# Designing a minibinder against a bacterial spermidine/putrescine-binding protein

The surface covered by the binder is largely helical, with exposed hydrophobic side chains lying among arginines and acidic residues. It belongs to the substrate-binding protein of a bacterial spermidine/putrescine ABC transporter, and the binder meets it with two helices in a chain of 65 residues. All structures and binding outcomes here are computer predictions, not measurements.

Target sequence: MISRRRFLQGLHGGAALTLASACLPWLAGCSTGRSFSGEDKQVNILNWADYLHPDTIPEFERRYGIKVVQDTFASNEALLAKLQAGGTRYDVIVPSSYMVKQLKKLDILSTLEHDRLIGLNNLLPRFRSTSFDPGLKVCVPYTWGTTGIGYNLAYMEEVQGFGRRAGKLSGATAGSADSKSYAIGWQILFDKRFAHRLTMLEDAREVIGSALKMQGHSYNTTDSQQIRAATEILKQQKELVMCYTSDQVIVELASGDSYLSQVYSGDCYQARRENNQLRYAIPEDGCSIWTDNFCIPKSAPNRDFAYLWISYMLEPAVAAACANFTHYATANEKAFRLVQKELVEDQNLYPGEKILARCEEVSDVGPALFYYDRMWTELKCS

Starting binder: MTRRGRRRRRRRKKEKLIKLLLAPLAIMIRDAKAYEKEGGDEEVLRIMYEQIEEMAKLIQELMKE

The predicted pose of the binder on its target:
């Protein structure tokens, strides 16, 4: 039980008065009564499209008197290209975990001063130190998810007997709005009954990685024989694939043109808003897990405002508003009480430790990256 | 840079940060009180006041040096 009276007394009598007394010498040094108007102050954000609640920016601007200018990008590679082009200098960027590793090697990222951040302890324990940035030296986790399989439940029923013949179908499960769900692996995307009705991502590491998982290997293998063997089965799959796309998957799933797609978890849930027959599965073989993170480039012109923005985004109410709107999983544990129950209790969107144990981060594979790129080119040209 | 120069630089950085936080803190307190007066959700209010307390503690720590 929360003691509102005790907390309010602290704010009205003790904390507020103490702050006023302690701040007077510093305020007396300010010769002007200038407001924190947005006219002089700006923070430049480079973010994924559609990654914020519509009120997130206006409320920050109202609170801090700082104008937010947000540019967008559609891939981590485009983010890197924008940084290297040298045009707009960004204060906050939002790379995925593997791009954080690359930006660290390029010496592009500032070391974060944790004493300037509020709310790092709001993060889930696993995000307070990560494998891609131990100790959160350069980044603050924002959203996370998996790359799995989006499927249309109506068309799974159309191919009746799919799971019965394979012996893999679970019946309807209790507690999921009386809807059916399927326990599936990556092999479903190789089933000829879905020919020309399935899509794969336009992403070498994700596509080859799914086949590697089917063969019992790591997403992050550097063994050229394993990578080639995975690519050979993908060449056989190609005749079934309607298209390779990362940016059209929501539309393809929502319209029903795609029955099955390799898809980012949040994108599948966004498509489900338009088509309630859509379901998302974390494959039984395992899949990739990713995190998108706030970082401050060394070139940031307004570093003080970058810290304010990141601290604002760490507020549980702000994080929850974004999670409820975007349907991407928040890294903010304290936000969970404000996230819609149908989202936060969904094990396919917010997986527990047992499911997480079969997922892995896409990591830097060093020189083997060129071999992945060559195999990807062979697949696309085959 | 000298030891004295580094100490003055750190103090100036703290003063700038404090100035950036004071008006937002006042707005957050105002918003929480307004929401409470309207009969706001108890759990949301608790989260709002925890955030206010965290910002106030940061300002207090910055002012100690």
């Amino acid at each position: 039980m929360i003691s509102r009276r005790r907390f309010l007394q602290g704010l009205h009598g003790g904390a507020a008065l103490t702050l006023a007394s302690a701040c007077l010498p510093w305020l007396a040094g300010c010769s002007t009564g200038r407001s924190f108007s947005g006219e002089d102050k700006q923070v430049n954000i480079l973010n994924w499209a559609d990654y914020l609640h519509p009120d997130t920016i206006p409320e920050f601007e109202r609170r801090y008197g700082i104008k937010v200018v947000q540019d967008t990008f559609a891939s981590n590679e485009a983010l890197l290209a924008k940084l290297q082009a040298g045009g707009t200098r960004y204060d906050v960027i939002v790379p995925s975990s593997y791009m954080v590793k690359q930006l660290k090697k390029l010496d592009i990222l500032s070391t974060l001063e944790h004493d300037r951040l509020i709310g790092l302890n709001n993060l889930l324990p696993r995000f307070r130190s990560t494998s891609f940035d131990p100790g959160l030296k350069v980044c603050v986790p924002y959203t996370w998810g998996t790359t799995g399989i989006g499927y249309n439940l109506a068309y799974m029923e159309e191919v009746q007997g799919f799971g019965r013949r394979a012996g893999k179908l679970s019946g309807a499960t209790a507690g999921s709005a009386d809807s059916k769900s399927y326990a599936i692996g990556w092999q479903i995307l190789f089933d000829k009954r879905f020919a020309h009705r399935l899509t794969m991502l336009e992403d070498a590491r994700e596509v080859i990685g799914s086949a590697l998982k089917m063969q019992g290997h790591s997403y992050n293998t550097t063994d050229s024989q394993q990578i080639r063997a995975a690519t050979e089965i993908l060449k056989q799959q190609k005749e079934l694939v309607m298209c390779y796309t990362s940016d059209q998957v929501i539309v393809e799933l929502a319209s029903g043109d795609s029955y099955l797609s390799q898809v980012y978890s949040g994108d599948c849930y966004q498509a489900r808003r338009e088509n309630n027959q859509l379901r998302y599965a974390i494959p039984e073989d395992g899949c990739s897990i990713w995190t998108d993170n706030f970082c401050i480039p060394k070139s940031a012109p307004n570093r003080d405002f970058a810290y304010l923005w990141i601290s604002y985004m760490l507020e549980p109410a702000v994080a929850a508003a974004c999670a409820n709107f975007t349907h991407y999983a928040t890294a903010n544990e304290k936000a969970f009480r404000l996230v819609q129950k149908e989202l936060v209790e969904d094990q396919n969107l917010y997986p527990g430790e047992k499911i997480l144990a079969r997922c892995e981060e896409v990591s830097d594979v060093g020189p083997a990256l060129f071999y992945y790129d060559r195999m990807w080119t062979e697949l696309k040209c085959s | 840079m000298t030891r004295r120069g580094r100490r003055r630089r750190r103090r100036r950085k703290k003063e700038k940060l404090i100035k950036l936080l004071l008006a937002p803190l006042a707005i957050m307190i105002r918003d929480a009180k307004a929401y409470e007066k309207e009969g706001g959700d108890e759990e949301v209010l608790r989260i709002m006041y925890e955030q206010i307390e965290e910002m106030a503690k940061l300002i207090q720590e910055l002012m100690k040096e």

Each variant is made from the best design so far, called the reference, and compared with it. Replacements are always in the binder.

1. Against the target, changing alanine 23 to glycine makes for a better predicted binder. Ala23, in the first helix, has no stable contact, whereas Gly23 grazes target Cys30 and Arg63. Losing the methyl group may allow a closer approach, although glycine usually costs helix stability. This variant becomes the reference.

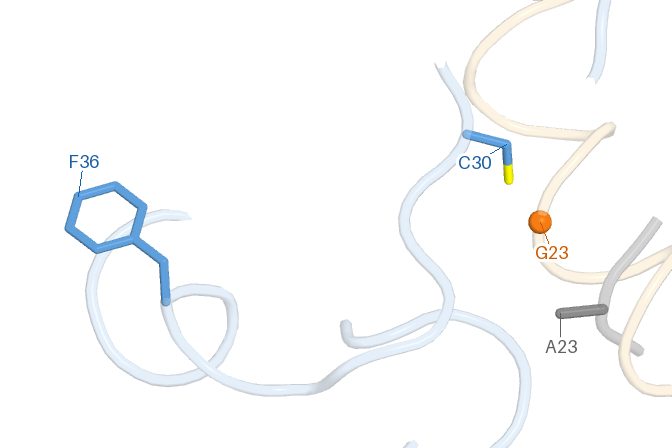
Alanine 23 to glycine beside target Cys30 and Phe36, with the old side chain gray, the new residue orange and target residues blue. Only one of the repeated predictions is pictured each time, with dashes for its possible hydrogen bonds; only those that persist from model to model count as bonds in the text.

2. Replacing leucine 21 with tryptophan and leucine 45 with phenylalanine greatly weakens the predicted interaction. Leu21 rests against target Leu308, and Trp21 also reaches Ile118. In the second helix, Phe45 meets target Arg4 and Phe7, where Leu45 had no steady partner. The binder moves, perhaps to accommodate the bulky rings, but their effects cannot be separated. Neither is kept.

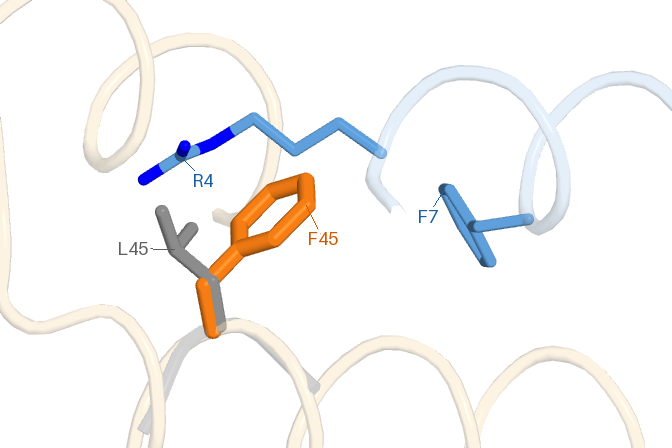
Leucine 45 to phenylalanine near target Arg4 and Phe7, with the old binder overlaid on the new pose.

3. After changing leucine 21 to isoleucine, the binder is expected to hold the target more loosely than the reference does. Contact with target Leu308 becomes marginal, and binder Gln51 leaves target Pro316. Isoleucine is just as hydrophobic but branches nearer the backbone, which suggests that shape matters here. Leu21 stays.

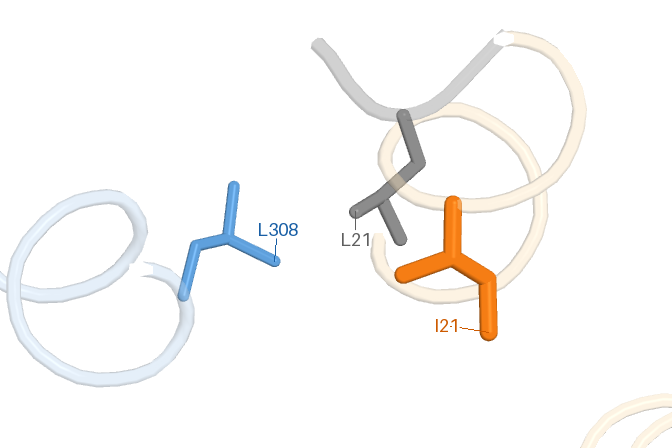
Leucine 21 to isoleucine beside target Leu308.

4. Changing leucine 58 to phenylalanine gives a better binder in the model. From the second helix, Leu58 reaches only target Ile118, while the ring lies along the loop and helix residues Asp115, Arg116, Leu117 and Ile118. Binder Lys16 also gains contact with target Asp304. Broader coverage plausibly explains the improvement, and Phe58 joins Gly23 in the reference.

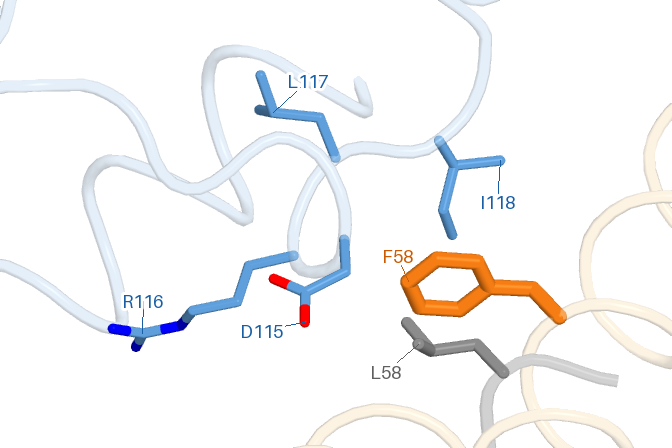
Leucine 58 to phenylalanine beside target Asp115, Arg116, Leu117 and Ile118.

5. Replacing leucine 21 with glutamine and leucine 62 with arginine weakens the predicted interaction. Gln21 retains target Leu308 but loses Ile118, which Leu21 touches in this reference. Arg62, late in the binder's second helix, turns a glancing contact with target Asp115 into a closer one with a hydrogen bond to its backbone. A polar amide among hydrophobic neighbors may cost more than that bond returns, though neither replacement is isolated. Both are dropped.

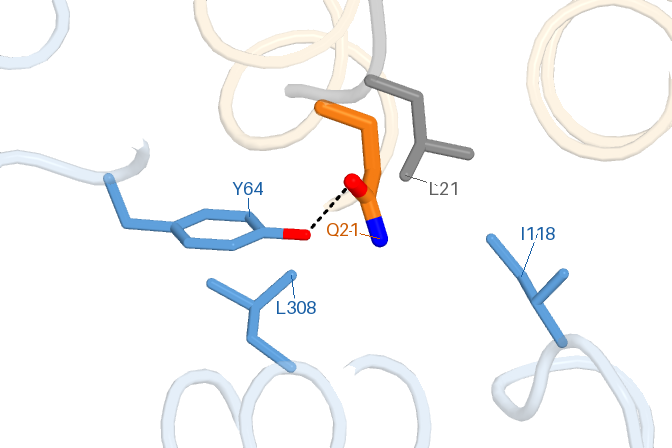
Leucine 21 to glutamine near target Tyr64, Ile118 and Leu308.

6. With proline 24 changed to tyrosine, the modelled hold on the target is far looser. Pro24 nestles against target Arg63 and Tyr64, whereas the variant cannot be placed with confidence. There are no reliable new contacts to interpret, but the large ring probably lacks room. The reference stands.

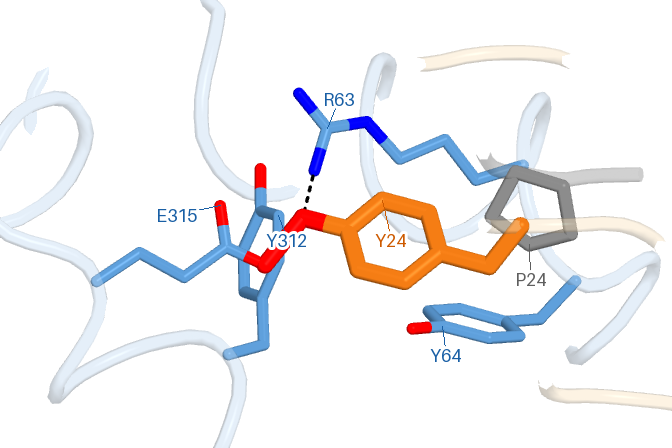
Proline 24 to tyrosine near target Arg63, Tyr64, Tyr312 and Glu315.

7. Changing arginine 46 to glutamate and phenylalanine 58 to leucine makes for a worse predicted binder. Arg46 touches target Phe7 and lies near the like-charged Arg337; in the repositioned binder, Glu46 only brushes Arg337. Leu58 retreats to target Ile118 alone. Since this undoes an earlier gain, position 58 is the likelier cause, and the pair is discarded.

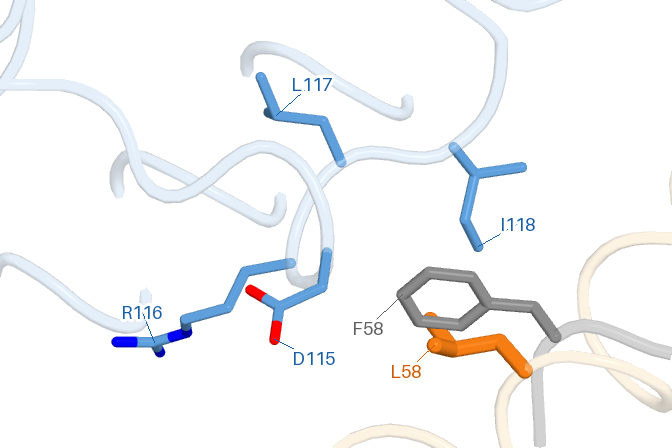
Phenylalanine 58 to leucine beside target Asp115, Arg116, Leu117 and Ile118.

8. Replacing phenylalanine 58 with methionine leaves the predicted interaction essentially unchanged. Met58 gives up target Asp115 but still covers Arg116, Leu117 and Ile118. A long, flexible hydrophobic chain can apparently stand in for the ring. With no clear gain, Phe58 remains.

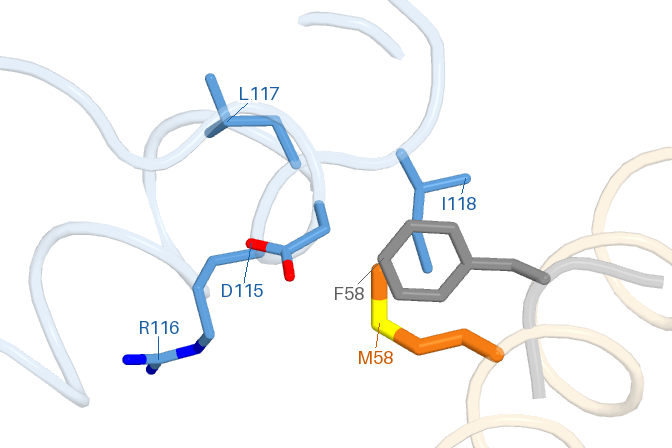
Phenylalanine 58 to methionine beside target Asp115, Arg116, Leu117 and Ile118.

9. After changing arginine 46 to tryptophan, the binder is expected to hold on about as tightly as the reference. Trp46 keeps target Phe7, adds Ile2 and removes the like charge near Arg337. Binder Tyr49 and Ile52, however, lose target His12 and Ala16, so gains and losses may cancel. The replacement is not adopted.

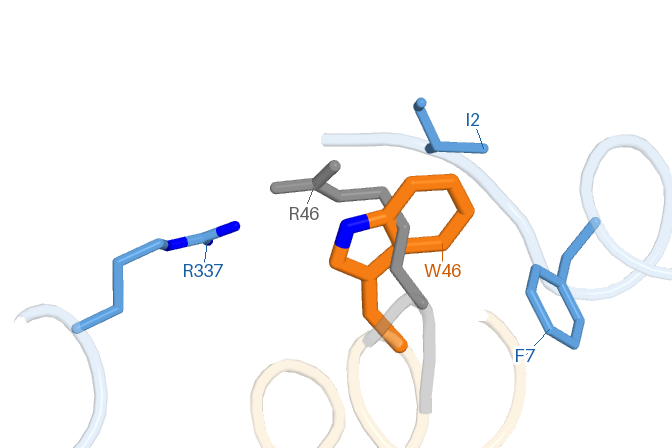
Arginine 46 to tryptophan with target Ile2, Phe7 and Arg337.

10. Changing arginine 30 to glutamine yields a binder of similar predicted strength. Arg30, in the first helix, sits near the positive charge of target Arg62; Gln30 has no lasting contact, and the binder settles differently. Any repulsion relieved seems to matter little, and Arg30 stays.

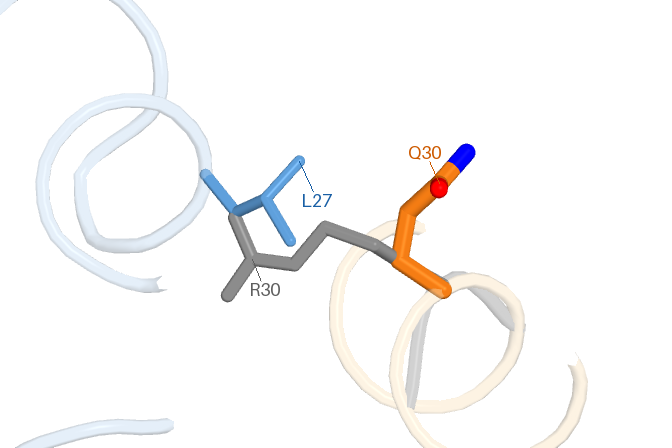
Arginine 30 to glutamine near target Leu27, with the old binder overlaid on the new pose.

11. Replacing alanine 32 with leucine has little effect on the modelled interaction. Ala32 makes no steady contact, and Leu32 only skims target Leu11, while contacts with target His12 and Ala16 disappear elsewhere. The added hydrophobic surface probably finds too little to bury against. It is not carried forward.

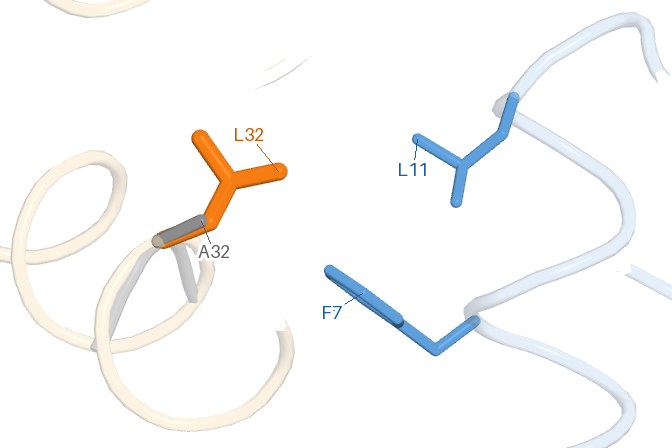
Alanine 32 to leucine near target Phe7 and Leu11.

12. After changing proline 24 to alanine and glutamine 51 to glutamate, the binder is predicted to hold on more tightly. Ala24 preserves the contacts with target Arg63 and Tyr64. Gln51 touches target Glu315; Glu51 keeps that contact despite the shared charge, adds Pro316 and hydrogen-bonds to the backbone of Ala317. As the binder reseats, its Leu17, Leu20 and Ile27 gain target Leu308, Tyr64 and Arg62, respectively, while its Lys13 loses a salt bridge to target Glu113. A more regular first helix, the new hydrogen bond or both could be responsible. Both replacements enter the reference.

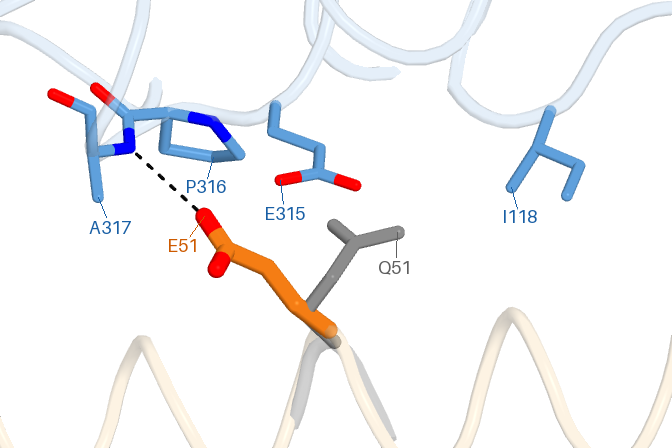
Glutamine 51 to glutamate near target Ile118, Glu315, Pro316 and Ala317.

13. Changing arginine 46 to glutamate, this time alone, makes for a binder predicted to be about as good. The like-charge pairing with target Arg337 becomes a salt bridge, but the binder shifts and its Leu22 leaves target Trp26. Exposed salt bridges often return little because water competes for both partners, which may apply here. Arg46 is retained.

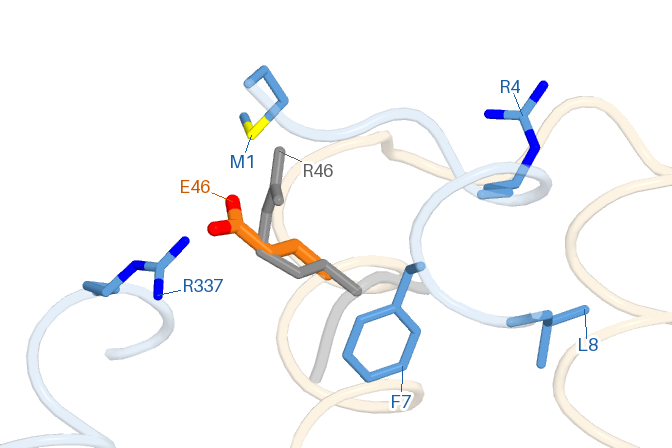
Arginine 46 to glutamate with target Met1, Arg4, Phe7, Leu8 and Arg337.

14. Replacing phenylalanine 58 with asparagine weakens the computed interaction. In this reference the ring spans target Arg116 and Ile118; Asn58 reaches only Ile118, and the binder moves. Like leucine, asparagine seems too short to cover the patch, and it is polar besides. Phe58 stays.

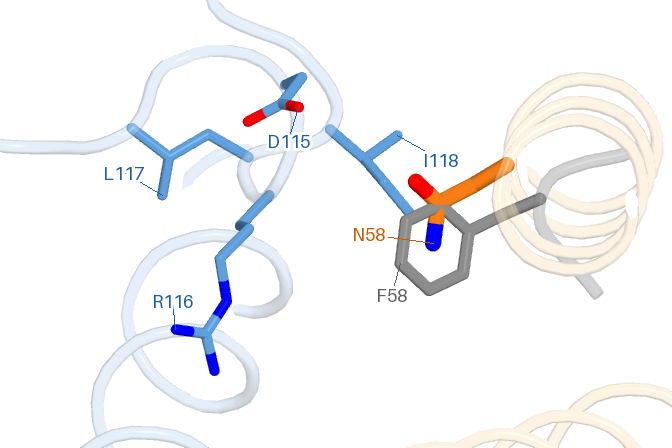
Phenylalanine 58 to asparagine beside target Asp115, Arg116, Leu117 and Ile118.

15. After changing leucine 21 to lysine, the binder is expected to hold the target more loosely. Leu21 now lightly touches target Tyr64 and Leu308, while Lys21 lies against Leu308 in an altered pose. Contacts alone do not explain the loss, though a charge may be poorly accommodated among these nonpolar surfaces. The reference is unchanged.

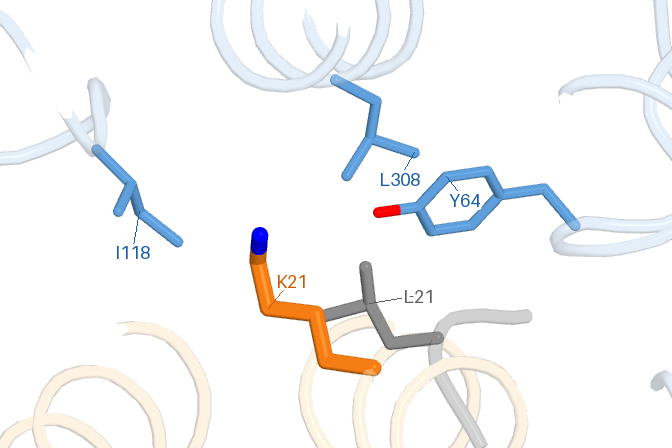
Leucine 21 to lysine near target Tyr64, Ile118 and Leu308.

The best design overall is variant 12, carrying Gly23, Ala24, Glu51 and Phe58. Its interface is modelled with confidence, and it is predicted to bind far better than the starting design.

Final binder: MTRRGRRRRRRRKKEKLIKLLLGALAIMIRDAKAYEKEGGDEEVLRIMYEEIEEMAKFIQELMKE

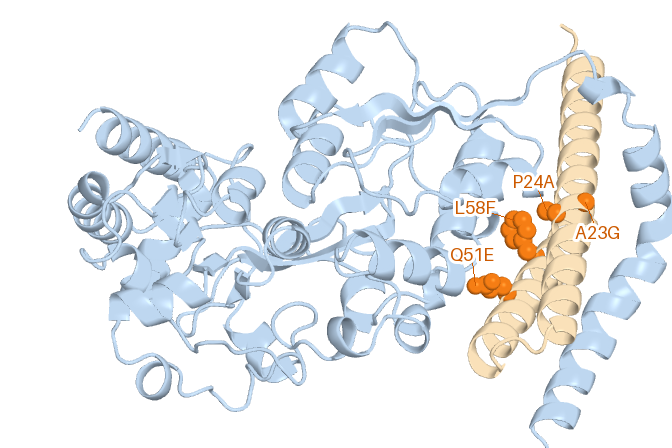
The final complex, with the target pale blue, the binder pale orange and side chains that differ from the start as orange spheres.

For this target, the predictions favor small residues at binder positions 23 and 24, facing the region of target Arg63 and Tyr64, and a long or aromatic hydrophobic side chain, methionine or phenylalanine, at 58 over target Arg116 and Ile118. They favor leucine at 21, near target Leu308. Glutamate at 51, bonded to the target's Ala317 backbone, is supported only together with Ala24.

The rest of the modelled interface, untested by replacement, rests largely on hydrophobic binder residues: Leu17 against Leu308, Leu20 against Tyr64, Ile27 and Met28 against Arg63, Leu22 and Met63 against Trp26, Ile47 against Pro316 and Leu338, and Met55 against Ile118. Binder carboxylates pair with target arginines, Asp31 with Arg62, and Glu43 and Glu50 with Arg337.

The predictions argue against a large ring at binder position 24, shorter side chains at 58, and isoleucine or lysine at 21, where tryptophan and glutamine also fare poorly in paired replacements. They show little reward for removing like charges at 30 and 46 or adding bulk at 32.